Mutations in a nanobody directed at a plasmid stabilization protein from Bacteroidia

The starting design is a nanobody (VHH) modelled against the helices and a neighbouring strand of a plasmid stabilization protein from Bacteroidia. All structures and binding outcomes here are computed predictions, and none is an experimental measurement.

Target sequence, possibly a single domain: MSYPVRYSTRAYTEYEEILEYVFENFGANVAAKIDRYFEEMIDHIAVNPYLYPYSNKKKNLRRCVISSQTTLYYRFNGEYVELASFRGNRMNPETLSL

Starting binder sequence: QVQLQESGGGLVQTGGSLRLSCKASGRRLIGKVMAWSRQAPGKQREFVASIVGARDKTYYSGSVKGRFTVSRDNAKETVYLQMNDLKPEDSAVYYCAAGFGRKGPKNLENYVYWGRGTQVTVSS

The two are predicted to dock like this:
Amino acid sequence: MSYPVRYSTRAYTEYEEILEYVFENFGANVAAKIDRYFEEMIDHIAVNPYLYPYSNKKKNLRRCVISSQTTLYYRFNGEYVELASFRGNRMNPETLSL
Amino acid sequence: QVQLQESGGGLVQTGGSLRLSCKASGRRLIGKVMAWSRQAPGKQREFVASIVGARDKTYYSGSVKGRFTVSRDNAKETVYLQMNDLKPEDSAVYYCAAGFGRKGPKNLENYVYWGRGTQVTVSS
């Protein structure tokens, strides 16, 4: 049993940018593997949205280091998972405007 | 693996319309550049249309611009090609494709996943 997943416009765009970057720099096979891996991790969140801790409890924002290079921020409201942003791991999380 | 399945092809008279659908399975369409191509007998496969990004930016070959419209519904994992004012030279097998490169949306070498195709035949 899993909850529906919705992408914010920001998360949608950032996901595309990540896959395009990987495609341009590492090729189609690597991009396809990253795409599959991200979808599998998102499916795990959809099954158990409480799996990862809050990064900001007041904003209902949870944080998953989805890969060594990328962190996924998401919210869960009891009905669906909203993917809020895919960000590089070296970015300062305190400058995140969500 | 993304599996792409085209449908909606058939026989139509010159000036007629068809709507092609491309259903994706195994993986979501989100995050991918989607395109239509076609191949007529004895010719190389050629770019027809593509749809790119969260704002659904569209690109068309010169031969179909103004007559064909590409669109998509990510919730249904489906891409559409509305073909209006069809001409005999539009007769071909139409293929759906998906890739990751938003730069060069008309370059078919940037597409990784391909469907099996659907035949469109336009009679005079």

Numbering is sequential along each chain, not by an antibody scheme. In the binder's CDR1, R27 and R28 lie against target E39, I30 packs on target Y7 and Y12, and K32 forms salt bridges with target D35 and E39. CDR2 meets target Y12 and E16, and the binder's framework residue R72 hydrogen-bonds to Y12. In CDR3, F100 covers a largely nonpolar patch around target L19 and F23, while R102 and K103 pair with target glutamates. Each round mutates the parent, meaning the best design so far, which changes only when a variant outperforms it.

Round 1. For I30V with F100I, predicted binding is greatly weakened relative to the parent. The variant has no reliable modelled pose. In the parent, binder I30 rests on target Y7 and Y12, and binder F100 spans target L19, F23, A31, A32 and D35. Both replacements are smaller and may leave these surfaces poorly covered, though their effects cannot be separated.

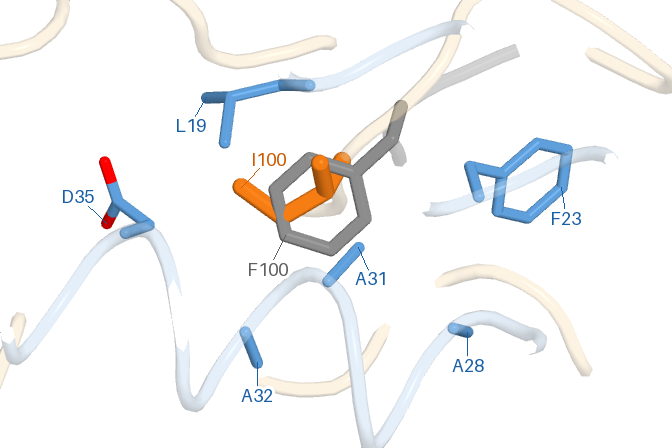
F100I near target L19, F23, A31 and D35, with the old side chain in gray, the new one in orange and target residues in blue. Each close-up shows one of several predicted models, with close polar atoms joined by dashes; the discussion ignores those that don't recur across predictions.

Round 2. The predicted grip of the G53F/R102Y variant loosens. In CDR2, F53 packs on target Y12 but lacks the glycine's backbone hydrogen bond to target E16. In CDR3, Y102 still lies against target E16 and E20, without the arginine's salt bridges or its backbone bond to E20. A new salt bridge from binder R55 to E20 apparently does not compensate.

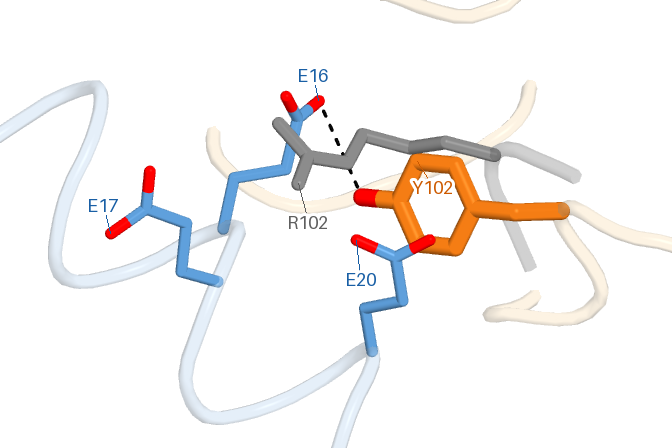
R102Y beside target E16, E17 and E20.

Round 3. With G31R and G53L in place, the binder is predicted to bind far more loosely, and its placement becomes uncertain. In the parent, G31 of CDR1 grazes target Y12, Y15, E16 and L19, and G53 bonds to E16 through its backbone. Large side chains at these close approaches may crowd the target helix.

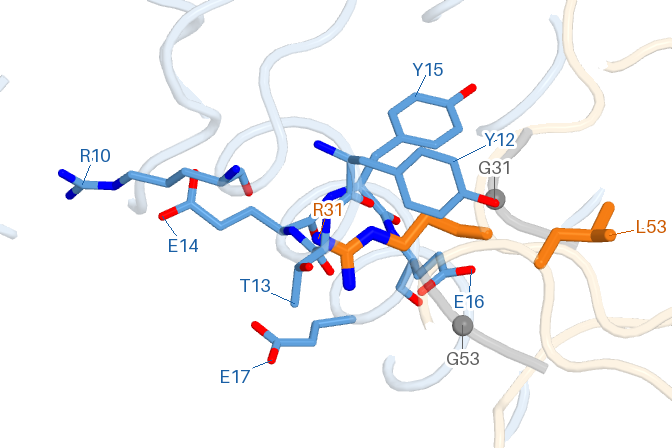
G31R and G53L, with the variant laid onto the parent's pose, near target Y12, Y15 and E16.

Round 4. The pair R27F and K32R amounts to a predicted downgrade, with no dependable pose. Phenylalanine removes a like-charge approach between binder R27 and target R36, and arginine keeps the charge that binder K32 offers target D35 and E39. Both look reasonable chemically, and the parent's contacts do not explain the loss.

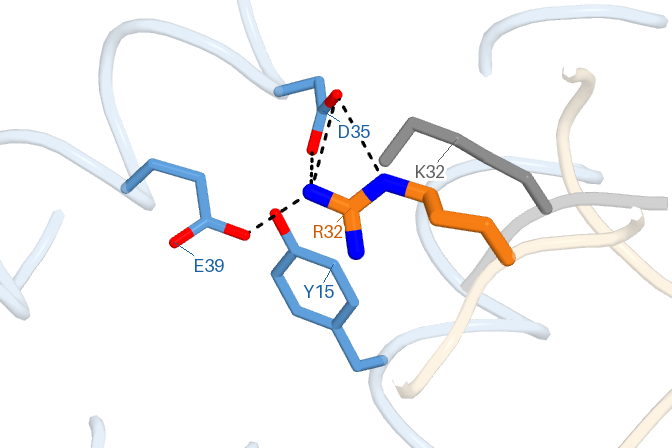
K32R beside target Y15, D35 and E39.

Round 5. The R27Y/G53N variant's predicted engagement with the target likely fades. Binder R27 packs on target R36 and E39, whereas Y27 only brushes target D35. N53 sits loosely by target Y12 and E16, without the glycine's backbone bond. Binder R28 also loses its backbone bond to E39, and new contacts from binder K32 and A54 seem not to cover these losses.

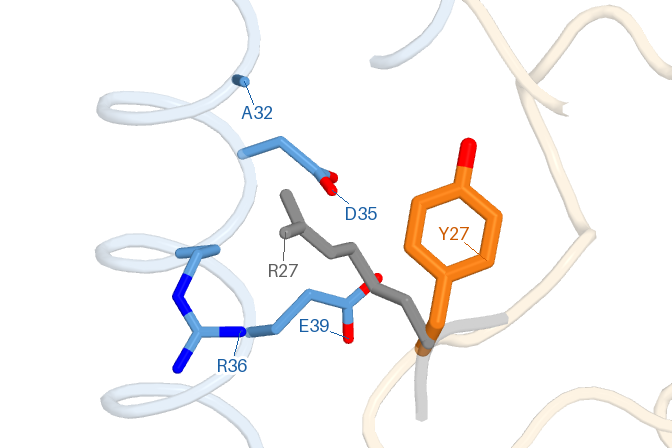
R27Y near target D35, R36 and E39.

Round 6. For G53A with R102Y, computed binding is weakened relative to the parent. Even alanine at position 53 loses the backbone bond to target E16, and it hardly reaches target Y12. Y102 again trades salt bridges for packing on target E16 and E20. Hydrogen bonds from binder R28 to target E39 and binder R72 to Y12 also disappear, suggesting a disturbance beyond the mutated sites.

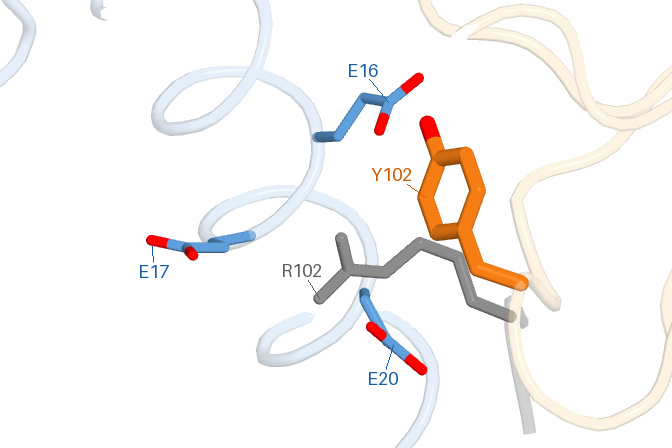
R102Y next to target E16, E17 and E20.

Round 7. The modelled grip of the R27Y/G31L variant loosens sharply, and no trustworthy pose emerges. Tyrosine replaces the binder arginine lying against target R36 and E39. Leucine, like arginine in round 3, puts bulk where binder G31 skims the target helix, so limited room at position 31 is a plausible shared cause.

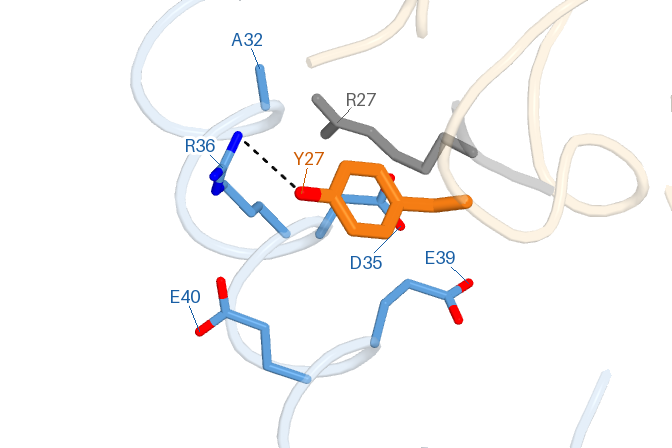
R27Y near target D35, R36, E39 and E40.

Round 8. Carrying F100W and K103N, the binder is predicted to bind about as before, so the parent stays. W100 covers the same target patch as phenylalanine, suggesting room for a larger ring. N103 gives up the lysine's salt bridge to target E24 and backbone bond to target E20. Binder G101 gains a backbone bond to E20, while binder R102 loses its salt bridge there. Gains and losses may cancel.

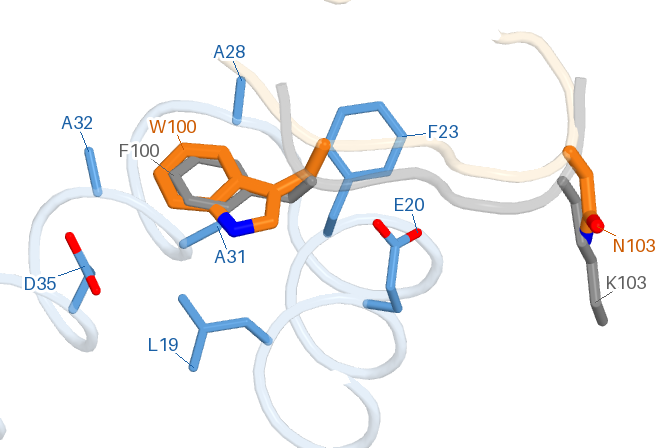
F100W and K103N with target L19, E20, F23 and D35.

Round 9. Together, G101R and R102Y are a predicted downgrade. Binder G101 only skims target E20 and F23, whereas R101 packs on both and forms salt bridges with target E20 and E24. Y102 keeps the backbone bond to E20 but loses the salt bridges to E16 and E20, and binder N110 leaves F23. Charge one position earlier in CDR3 apparently cannot stand in for R102.

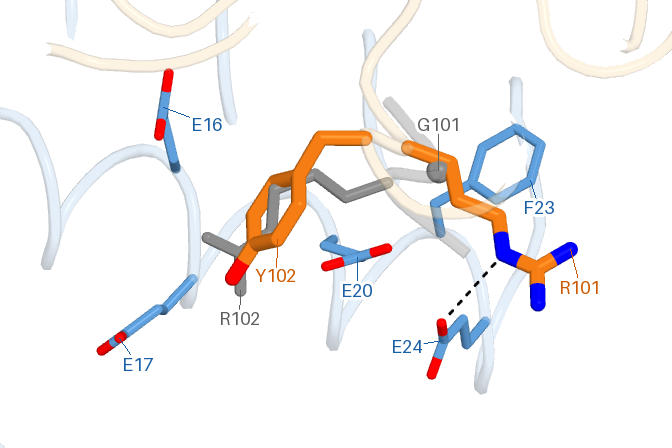
G101R and R102Y beside target E16, E20, F23 and E24.

Round 10. The G31N/N110L variant's predicted engagement likely intensifies, and it becomes the parent. Where glycine made glancing contact, binder N31 packs on target Y7 and Y15 and hydrogen-bonds to Y7 and the backbone of Y12. A compact polar side chain seems to suit this site better than arginine or leucine. In CDR3, L110 gives target F23 a nonpolar partner, and binder V112 now joins it, though binder R102 loses its salt bridge to target E16. Either mutation could account for the gain.

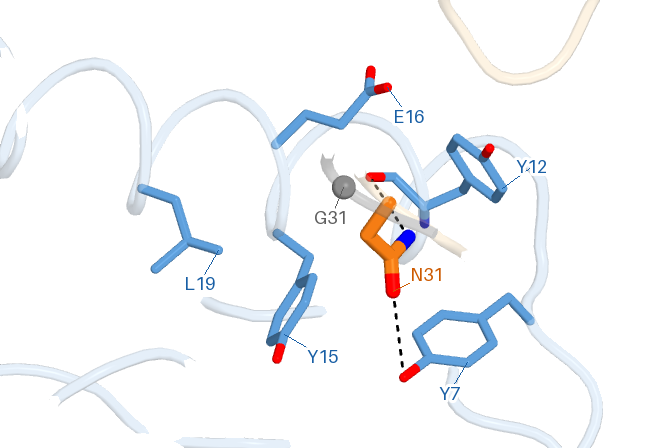
G31N among target Y7, Y12, Y15 and L19.

Round 11. For R27A with R28H, predicted binding is weakened relative to the new parent. A27 removes the like-charge approach to target R36 and packs on target E39. H28 exchanges a salt bridge with target D43 for packing on target V5 and Y7 and hydrogen bonds to Y7 and E39. Meanwhile, binder N31 loses its packing on Y7 and its bonds to target Y12, which may outweigh the new contacts.

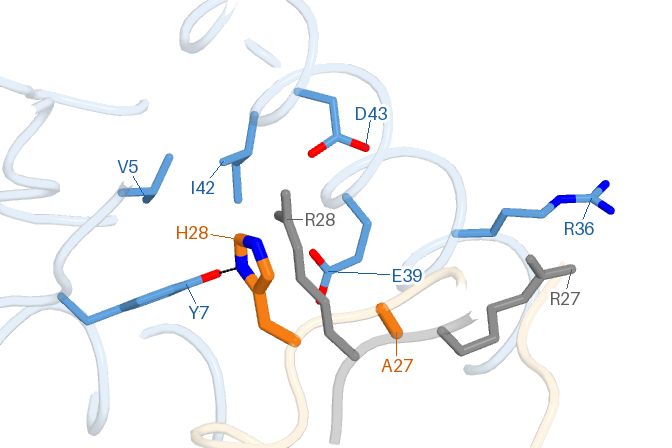
R27A and R28H near target Y7, R36, E39 and D43.

Round 12. The computed grip of the A54P/K103R variant loosens greatly, leaving its pose unresolved. In the parent, binder A54 packs on target T9 and Y12, and binder K103 engages target E20 and E24. Arginine keeps the charge, so distortion of CDR2 by proline is the more natural suspect, though neither mutation is tested alone.

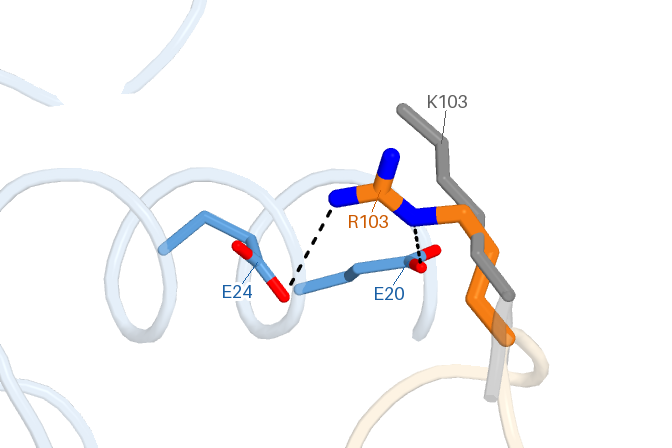
K103R beside target E20 and E24.

Round 13. Once G53P and A54L are introduced, the binder is predicted to bind much more loosely. P53 packs on target Y12 but loses the backbone bond to target E16, and L54 meets target T9 and Y12 as alanine does. The pose shifts, binder I30 leaves target Y7 and Y12, and binder N31 loses its backbone bond to Y12. A stiffer, bulkier CDR2 may push CDR1 off these tyrosines.

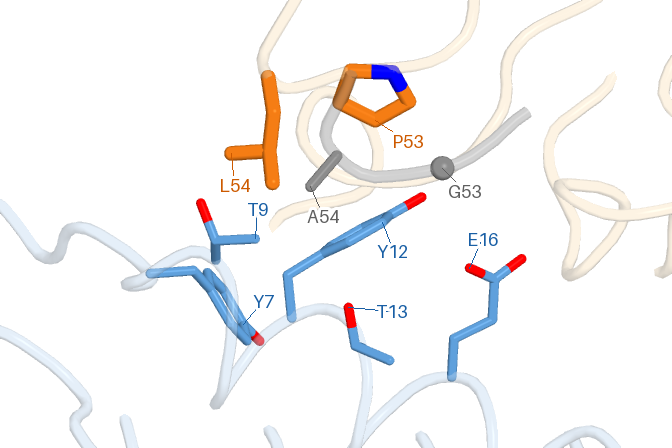
G53P and A54L near target T9, Y12 and E16.

Round 14. The pair F100Y and K106R is a predicted upgrade and is carried forward. Binder Y100 keeps the ring's packing on target L19, F23 and A31, extends it to A32 and D35, and adds a hydrogen bond to D35. Position 106 in CDR3 makes no lasting target contact with either side chain, so tyrosine is the likelier contributor. Binder R27 also gains a salt bridge to target E39, while binder R28 loses its own to target D43.

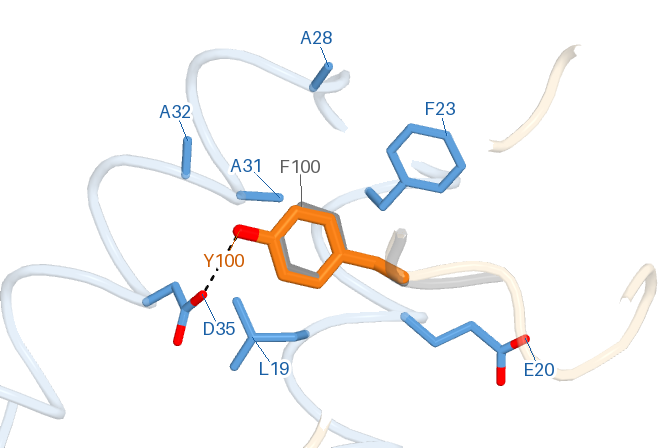
F100Y against target L19, F23, A31, A32 and D35.

Round 15. The V33I/D56G variant's predicted engagement likely fades steeply. Neither binder V33 in CDR1 nor binder D56 in CDR2 has a stable target contact in the parent. I33 just reaches target E16, G56 stays clear, and binder K103 stops packing on target E20. These small changes do not explain so large a loss.

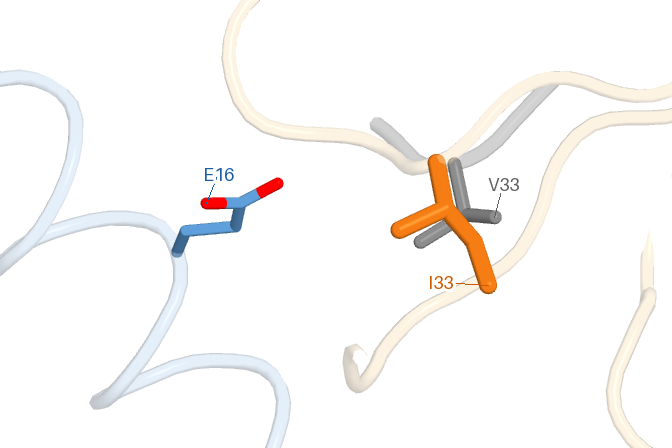
V33I near target E16.

Round 16. For G53V with R102Y, modelled binding is greatly weakened relative to the parent. V53 loses the backbone bond to target E16 and makes no lasting contact. Y102 packs on target E16, L19 and E20 but forfeits the salt bridge and backbone bond to E20. Although binder R55 now pairs with E16, binder N31 loses hydrogen bonds to target Y7 and Y12, so the cost appears to spread to CDR1.

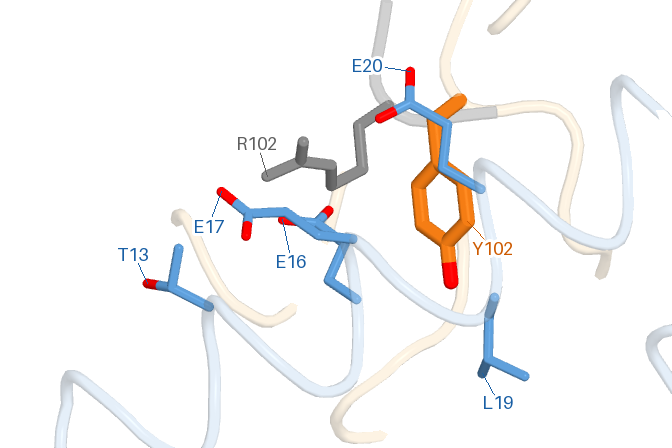
R102Y beside target E16, E17, L19 and E20.

Round 17. The predicted grip of the I30Y/Y100K variant loosens markedly, with no credible pose. Tyrosine enlarges the binder side chain that rests on target Y7 and Y12, and lysine puts a charge where the binder's ring covers target L19 and F23. As in round 1, a change at position 30 accompanies loss of the ring, so either could be responsible.

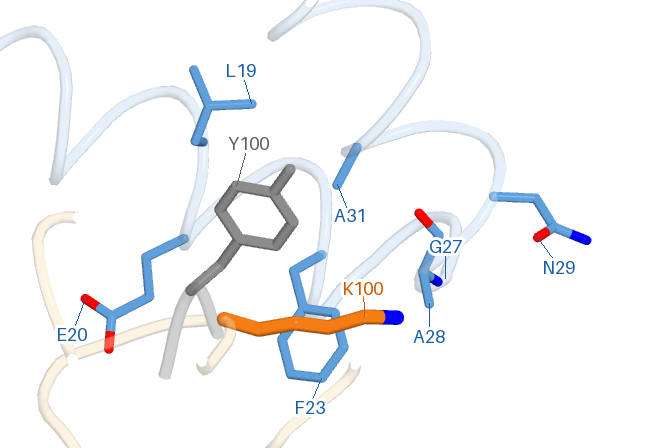
Y100K, with the variant laid onto the parent's pose, near target L19, F23, A28 and A31.

Round 18. With G101S and G104N in CDR3, the binder is predicted to bind more tightly, and both are kept. S101 packs on target F23, which glycine only skims, while position 104 has no persistent target contact before or after. The added packing may help, as may a less flexible loop, but neither mutation is isolated.

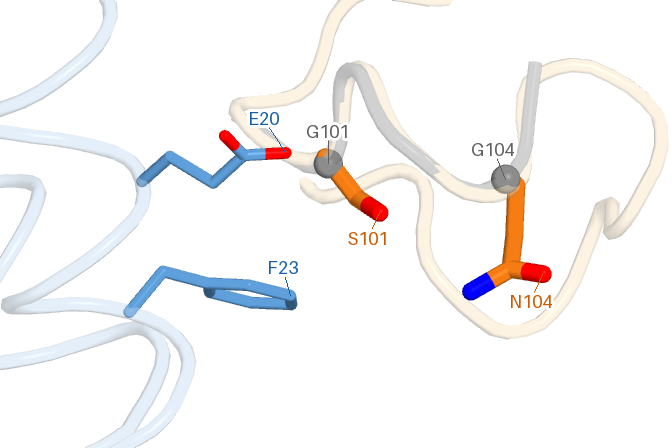
G101S and G104N near target E20 and F23.

The round 18 variant is the best design overall, combining G31N, F100Y, G101S, G104N, K106R and N110L. Its interface is modelled with confidence, and it is predicted to bind far better than the starting design.

Final binder sequence: QVQLQESGGGLVQTGGSLRLSCKASGRRLINKVMAWSRQAPGKQREFVASIVGARDKTYYSGSVKGRFTVSRDNAKETVYLQMNDLKPEDSAVYYCAAGYSRKNPRNLELYVYWGRGTQVTVSS

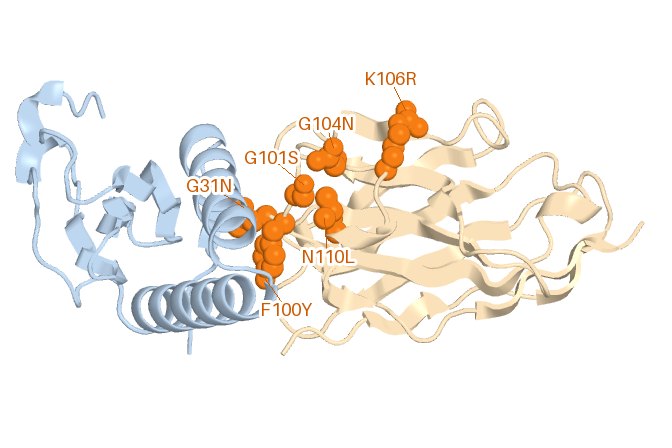
The final complex, with the target in pale blue, the binder in pale orange and side chains that differ from the start as orange spheres.

For this target, the predictions favor an aromatic ring at binder position 100, over target L19, F23 and A31, with tyrosine also able to bond to target D35. Binder S101, L110 and V112 complete the packing around F23. At the target's Y7, Y12 and Y15, they favor binder I30 beside a compact hydrogen-bonding residue, N31, with binder A54 and R72 also meeting Y12. The acidic surface suits positive side chains: binder K32 for target D35 and E39, R102 for E16 and E20, and K103 for E24, although the last seems less essential.

The predictions disfavor a nonaromatic residue at binder position 100, arginine or leucine at 31, tyrosine at 102, and proline or added bulk at 54. Every variant replacing binder G53 fares worse, as does every variant replacing binder R27, despite its like-charged target neighbour. Because all mutations come in pairs, these preferences are inferences, best supported where they recur with different partners.